# A nanobody against a ubiquitin-like domain

A tyrosine on a beta strand marked the center of this site, with a leucine-bearing loop to one side and a glycine-containing turn to the other. The target was the ubiquitin-like domain-containing protein of Neognathae, and the binder was a nanobody. Every structure here was predicted, and every statement about binding was inferred from those models without measurement.

Target sequence: MQFNVFIKTLFGKTFVIPVSLDTSVRELKAKLNAQDPSLLPEMGRLIYGSKQLEDDQTLRYYRVKPESSLYHLRRCK

Starting nanobody: QVQLVQSGGGLVQAGGSLRLSCAASVRISSISLMGWYRQAPGKQRELVADILVDGTTNYADSGKGRFTISRDNAKNTVYLQMNRLKPEDTAVYYCHALDANNPEINAWGQGTQVTVSS

Here is the predicted structure of the unmutated complex.
């Protein structure tokens, strides 16, 4: 089943990304990069609730809910 | 609305230490992520360190090994201990609080100047 999540940045951008519970965090970062090429997967972190999401886990693992928000944070140089 | 009140900045000679403090108007044990960013003149605001509610820390390479982020839930305060300071660390430092859901929080402190003289 496909649903949307909202990926928010600290600077006010929001991306709407279709996913499923079987979508990996790596795949989610790739979808985000496809919408904004400046958001390189290796340069970002995703926060859901109190957790920083690991690339090899699925959204099911973190129990991500439809229409919920995740924050994208960039790594500092 | 969450308010973040910062203290602890100032002028210090290279090699010295400072500890920055950030007190929150709500319990920090209910905030997913607290952190510190800095901004030097003419540059973008950059991450220095952050700490998740579970204690997991993340450090930018520029301060790794010299800076330590910590939280004290009893005092409702997050700290950044900065050791072996360099002139390159000169910037305005901002405390940040983030929670993605219930309620959504994306709040910044007022900023504190850190100046490291050679």
């Amino acid at each position: 089943m496909q649903f949307n999540v909202f990926i928010k940045t600290l600077f006010g951008k929001t991306f709407v990304i279709p996913v499923s519970l079987d979508t990996s965090v790596r795949e989610l970062k790739a979808k985000l990069n496809a919408q904004d090429p400046s958001l390189l997967p290796e340069m970002g972190r995703l926060i859901y609730g109190s957790k920083q999401l690991e690339d090899d886990q699925t959204l099911r693992y973190y129990r991500v809910k439809p229409e919920s928000s995740l924050y994208h944070l960039r790594r500092c140089k | 609305q969450v308010q973040l009140v910062q203290s602890g900045g100032g002028l210090v000679q290279a090699g010295g230490s400072l500890r920055l403090s950030c007190a929150a108007s709500v319990r920090i044990s209910s905030i997913s992520l607290m952190g510190w960013y800095r901004q030097a003149p003419g540059k973008q605001r950059e991450l220095v360190a952050d700490i998740l509610v579970d204690g997991t820390t993340n450090y930018a390479d520029s301060g790794k090994g010299r800076f330590t982020i910590s939280r004290d839930n009893a005092k409702n305060t997050v700290y950044l201990q900065m050791n072996r300071l360099k002139p390159e660390d000169t910037a305005v430092y901002y405390c940040h609080a983030l929670d993605a859901n219930n309620p959504e929080i994306n709040a910044w402190g007022q900023g504190t100047q850190v100046t490291v003289s050679s």

Residues were numbered sequentially along each chain, without an antibody numbering scheme. At the start, the binder's CDR3 lay against that tyrosine, target Y71, while its Y37, H96, L98 and W108 gathered around target L10. All mutations were in the binder, and each mutant was built from and compared with the current lead, initially the starting nanobody.

## The glycine turn and its surroundings

The first mutant combined S to Q at position 32 in CDR1 with N to F at position 106 in CDR3. S32 had hydrogen-bonded to the backbone of target G49 and rested on target S50, while N106 had bonded to the target's L10 backbone. The pair was predicted to be very harmful, and no reliable complex emerged. Larger side chains may have disrupted these short polar links, but neither mutation could be blamed individually.

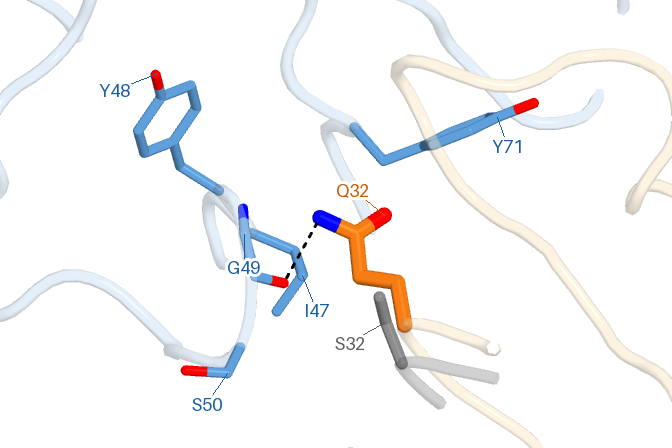
S to Q at position 32 near target G49, S50 and Y71, with the old side chain gray, the new one orange and target residues blue. Each close-up shows one of several predicted models, with close polar atoms joined by dashes; only those that persist from model to model count as bonds in the text.

Next came A to S at position 100, where the CDR3 alanine had leaned on target Y71. This was predicted to be harmless, with no clear gain either. Serine kept that contact and added a hydrogen bond to the target's G49 backbone, perhaps only enough to repay the cost of taking a hydroxyl out of water. The starting design remained the current lead.

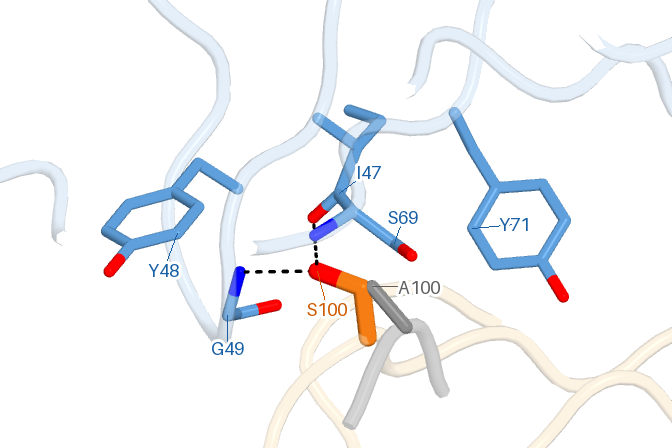
A to S at position 100, with target G49, S69 and Y71.

## The charged contacts and nearby CDR3 residues

In CDR2, D to E at position 50 lengthened a side chain that had formed a salt bridge with target R45. Computed binding went down sharply, and the nanobody could not be placed with confidence. Since the charge was unchanged, the extra methylene may have been hard to accommodate in this design.

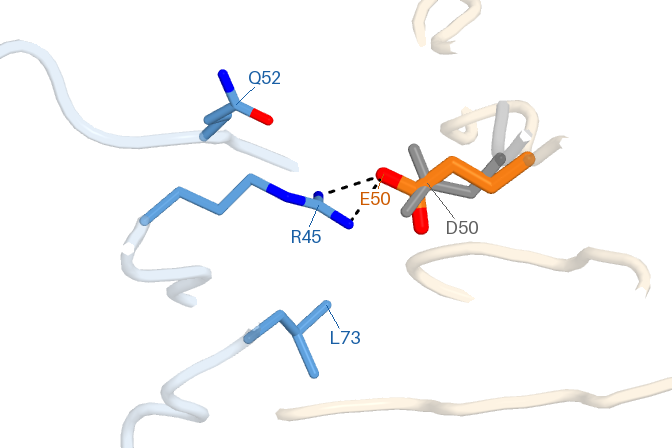
D to E at position 50, with target R45, Q52 and L73.

Another mutant paired N to S at position 101 with E to F at position 104. N101 had bonded to the backbone of target S69, and E104 had made a salt bridge with target K8 and a hydrogen bond to target Y71. Together they were expected to reduce affinity. S101 held no stable contact, while F104 only lay against the same lysine and tyrosine. A new contact between binder D61 and target K77 apparently could not offset the lost polar bonds.

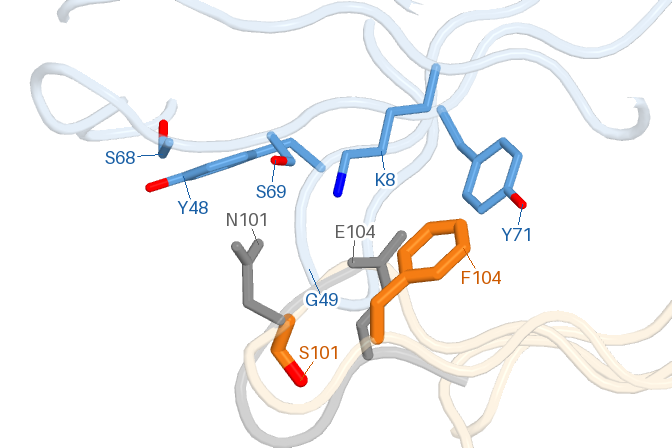
N to S at position 101 and E to F at position 104, with target K8, S69 and Y71.

D to E at position 50 was then combined with D to Y at position 99. D50 had paired with target R45, whereas D99 had merely grazed target Y71. Computed binding went up greatly, and this mutant became the current lead. E50 kept the salt bridge, and Y99 settled against target G49 and S50. The target's G49 lost its bond to binder S32 but gained one to the backbone of binder A100. Because E50 alone had fared badly, the tyrosine probably made the difference, its flat ring suiting a turn where glycine leaves the backbone exposed.

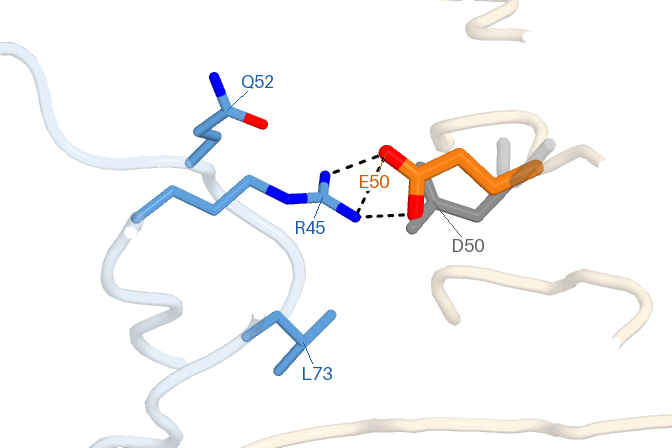
D to E at position 50, with target R45, Q52 and L73.

## CDR3 along the target backbone

On this new background, A to S at position 100 was tried again. The alanine now touched target I47, Y48 and Y71 and shared a backbone-to-backbone hydrogen bond with target G49. This time the mutation was predicted to be helpful, and it was carried forward. Serine retained the backbone link and the tyrosine contact while adding bonds to the target backbone at both G49 and S69. The preceding mutations had probably seated the loop where a hydroxyl could reach both partners.

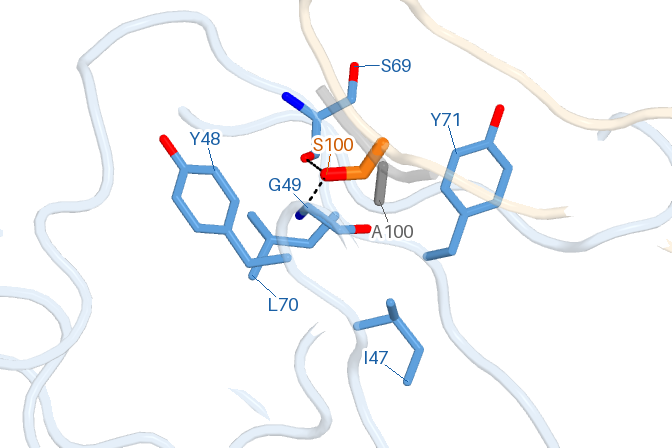
A to S at position 100, with target I47, G49, S69 and Y71.

The next mutant carried Y to F at position 59 and S to D at position 100. Y59 in CDR2 had only brushed target C76, while S100 had bridged target G49 and S69. The combination was expected to reduce affinity severely, and it yielded no trustworthy binding arrangement. Aspartate was the likelier cause, since it brought a charge into a snug spot and could not donate hydrogen bonds as serine did, but it was not tested alone.

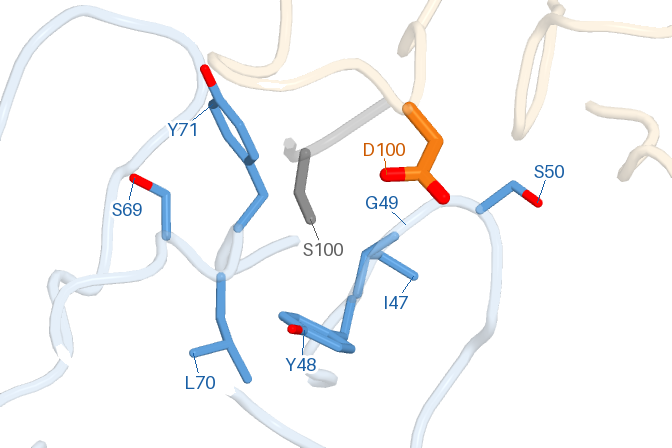
S to D at position 100, with the mutant laid onto the earlier design's pose near target G49, S69 and Y71.

Y to E at position 99 was tested with N to F at position 106. Y99 had covered target G49 and S50, and N106 had bonded to the target's L10 backbone while touching its Y71. Computed binding fell steeply, leaving no dependable model of the complex. Losing either the ring or the hydrogen-bonding amide could have been responsible.

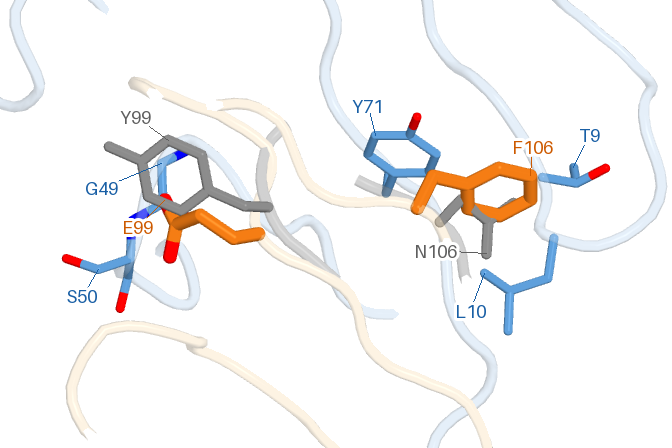
Y to E at position 99 and N to F at position 106, with target L10, G49, S50 and Y71.

## The CDR1 edge and the central tyrosine

In CDR1, I to M at position 31 replaced a residue whose backbone had hydrogen-bonded to target S50. The mutation was predicted to be harmful. M31 had no lasting contact, binder Y99 left target S50, and binder S100 lost part of its bonding to target G49 and S69, although binder S32 and E104 gained contacts. The branched isoleucine may have braced the neighboring loops in a way that flexible methionine could not.

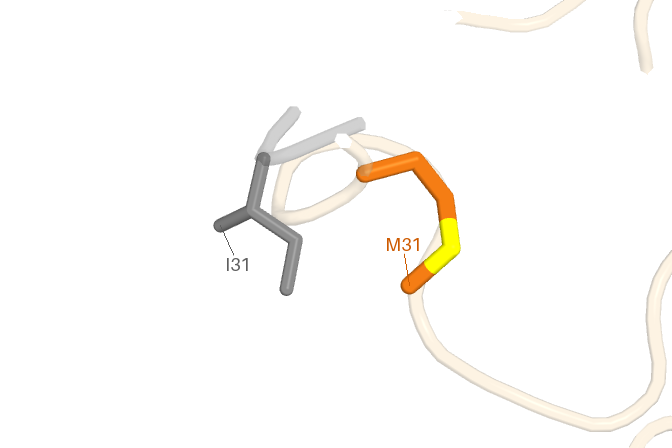
I to M at position 31, with no target residue close enough to be drawn.

E to M at position 104 removed the carboxylate that had engaged target K8 and Y71. Computed binding went down. Methionine lay against target K8, S69 and Y71 but formed neither the salt bridge nor the hydrogen bond, and binder I31 lost its link to target S50. As with the earlier phenylalanine, nonpolar contact seemed a poor substitute for an acid between a lysine and a tyrosine hydroxyl.

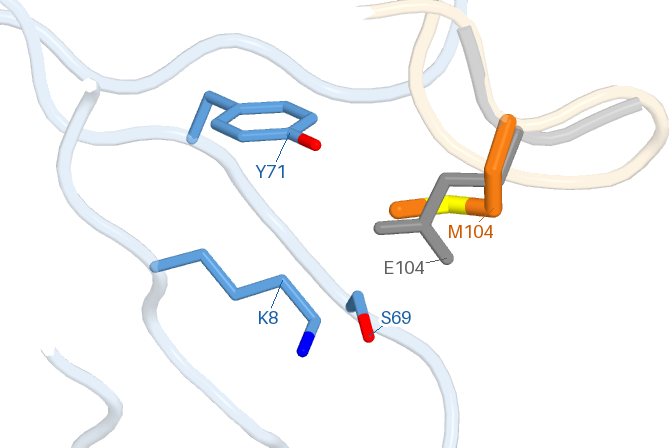
E to M at position 104, with target K8, S69 and Y71.

S to G at position 100 took away the side chain that had bonded to target G49 and S69 and touched target Y71. A large drop in affinity was expected. Glycine kept only the backbone link to target G49, and binder N101 stopped resting on target S68 and S69. Despite gains elsewhere, including binder L33 against target L73, the missing hydroxyl and added flexibility probably loosened this part of CDR3.

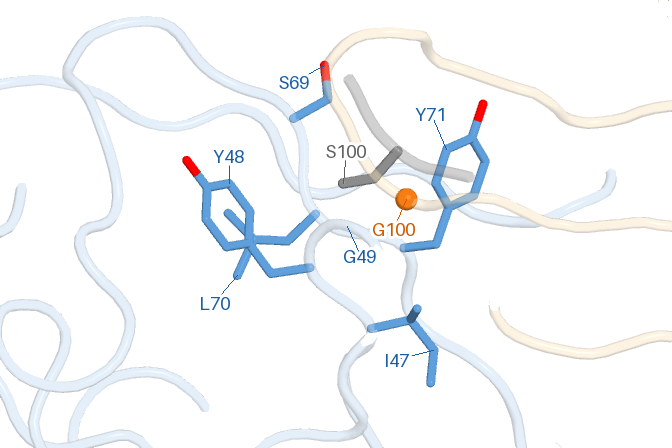
S to G at position 100, with target G49, S69 and Y71.

The following mutant joined Y to N at position 99 with N to V at position 101. Y99 had lain across target G49 and S50, while N101 had touched target S68 and S69 and bonded to the latter's backbone. This was predicted to be strongly harmful. Both replacements only skimmed the target, and binder L33 and L98 lost contact with target I47. Removing a ring and an amide together seemed to weaken the loop's seating, though their shares could not be separated.

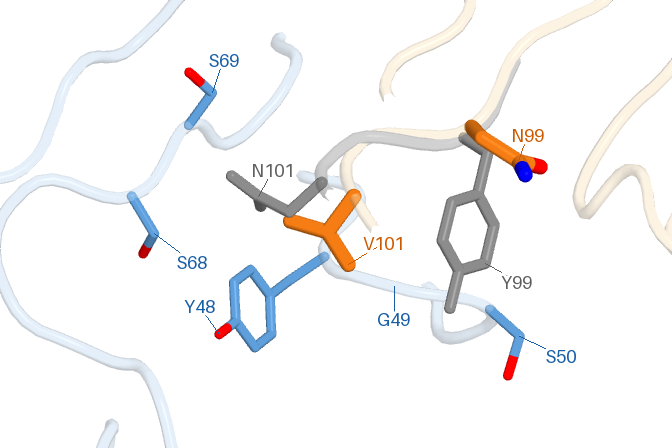
Y to N at position 99 and N to V at position 101, with target G49, S50, S68 and S69.

## CDR2 and the rim of the turn

L to F at position 52 changed a CDR2 residue that had touched target Q52 at the start but had no consistent contact in the current lead. It was expected to enhance affinity, and the mutant became the current lead. F52 rested against target Q52, suggesting that the larger, flatter side chain spanned a gap that leucine had left open.

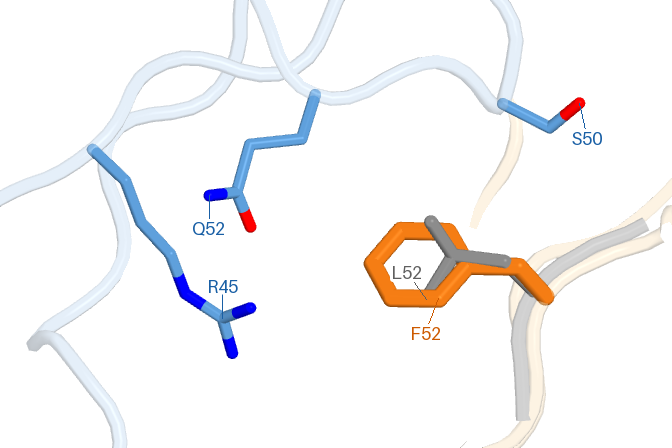
L to F at position 52, with target R45, S50 and Q52.

Y to D at position 99 put the original aspartate in place of the ring on target G49 and S50. Computed binding went down by a wide margin. D99 hardly reached target G49 or Y71, binder F52 shifted from target Q52 to I47, and binder I31 and L33 lost their contacts. This single reversal supported the inference that the tyrosine had driven the earlier paired gain and helped position its neighbors.

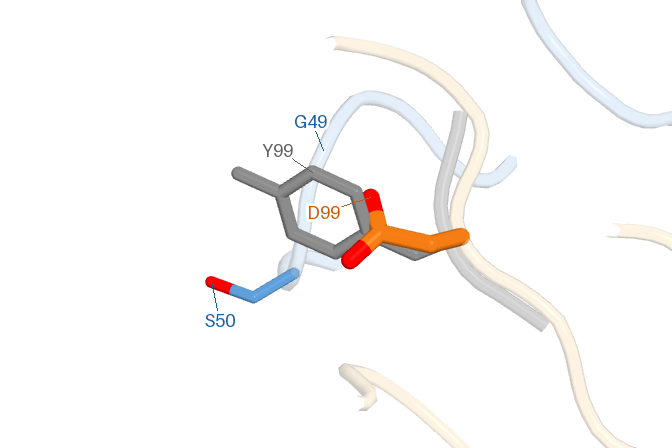
Y to D at position 99, with target G49 and S50.

Y to W at position 99 offered a larger ring where tyrosine had met target G49 and S50. The exchange was predicted to be harmful, though less so than aspartate. Tryptophan touched the same residues, so the contacts did not explain the decline. Its bulk may simply have fitted the turn less well.

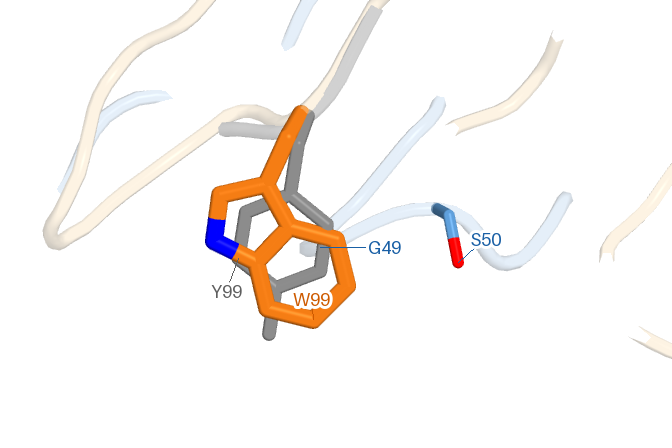
Y to W at position 99, with target G49 and S50.

## The leucine loop

N to D at position 106 swapped an amide for an acid where asparagine had bonded to the target's L10 backbone and touched its Y71. Affinity was expected to fall substantially. D106 made no persistent contact, and the binder's framework residues R45 and W108 both lost target F11. The two side chains are nearly the same shape, so asparagine had probably donated a hydrogen bond to a backbone carbonyl, which a carboxylate cannot do.

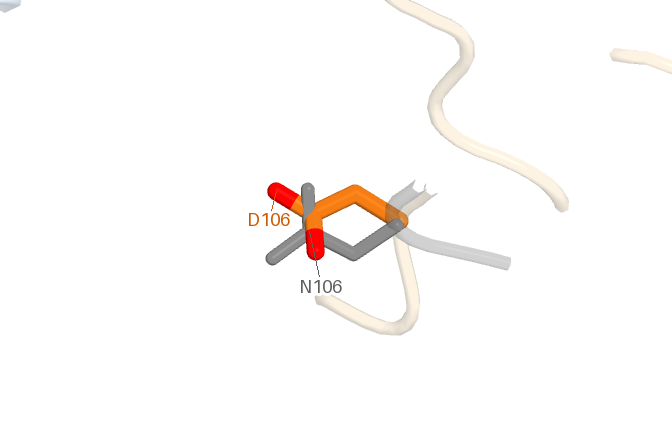
N to D at position 106, with the old binder laid onto the new pose and no target residue close enough to be drawn.

Y to A at position 59 was combined with N to G at position 106. Y59 had made glancing contact with target C76, and N106 had engaged target L10 and Y71. The pair was predicted to be highly harmful, with no convincing placement on the target. Losing the amide again fitted this result, although removing the tyrosine could also have disturbed the nanobody itself.

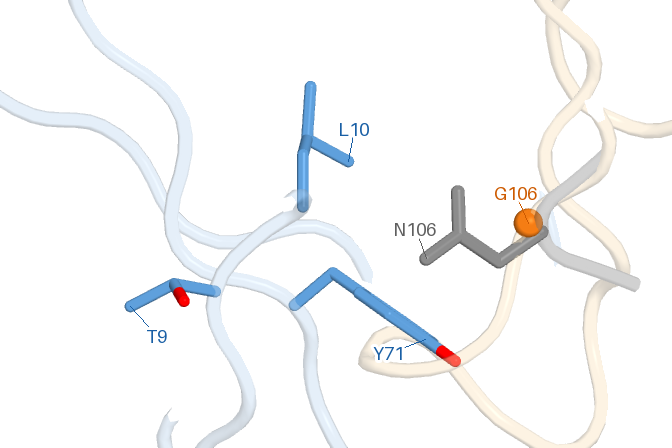
N to G at position 106, with the mutant laid onto the earlier design's pose near target T9, L10 and Y71.

## The whole interface

The best design carried D to E at position 50, L to F at position 52, D to Y at position 99 and A to S at position 100. Its computed binding was far above that of the start, and its interface was predicted with confidence.

Final nanobody: QVQLVQSGGGLVQAGGSLRLSCAASVRISSISLMGWYRQAPGKQRELVAEIFVDGTTNYADSGKGRFTISRDNAKNTVYLQMNRLKPEDTAVYYCHALYSNNPEINAWGQGTQVTVSS

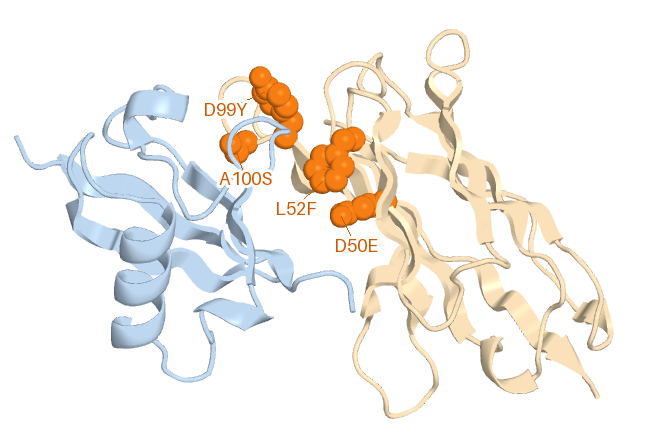
The final complex, with the target pale blue, the binder pale orange and side chains that differ from the start shown as orange spheres.

The predictions favored a CDR3 matched closely to the target's exposed backbone. That meant tyrosine at binder position 99 over target G49 and S50, a small hydroxyl at 100 bridging target G49 and S69, and an amide at 106 bonding to target L10. They also favored glutamate at 104 beside target K8 and Y71, phenylalanine at 52 against target Q52, and isoleucine at 31. Asparagine at 101 bonded to target S69, but was changed only in paired mutants.

An acid at binder position 50 paired with target R45, although glutamate was tolerated only alongside Y99 and was never shown to help by itself. Binder Y37, H96, L98 and W108 surrounded target L10 in both the starting and final models and went untested.

The predictions argued against acids at binder positions 99 and 106, and probably 100, as well as tryptophan at 99, glycine at 100, methionine at 31 and nonpolar residues at 104. They also favored retesting a neutral mutation once its neighbors had changed, since serine at 100 raised computed binding only on the later background.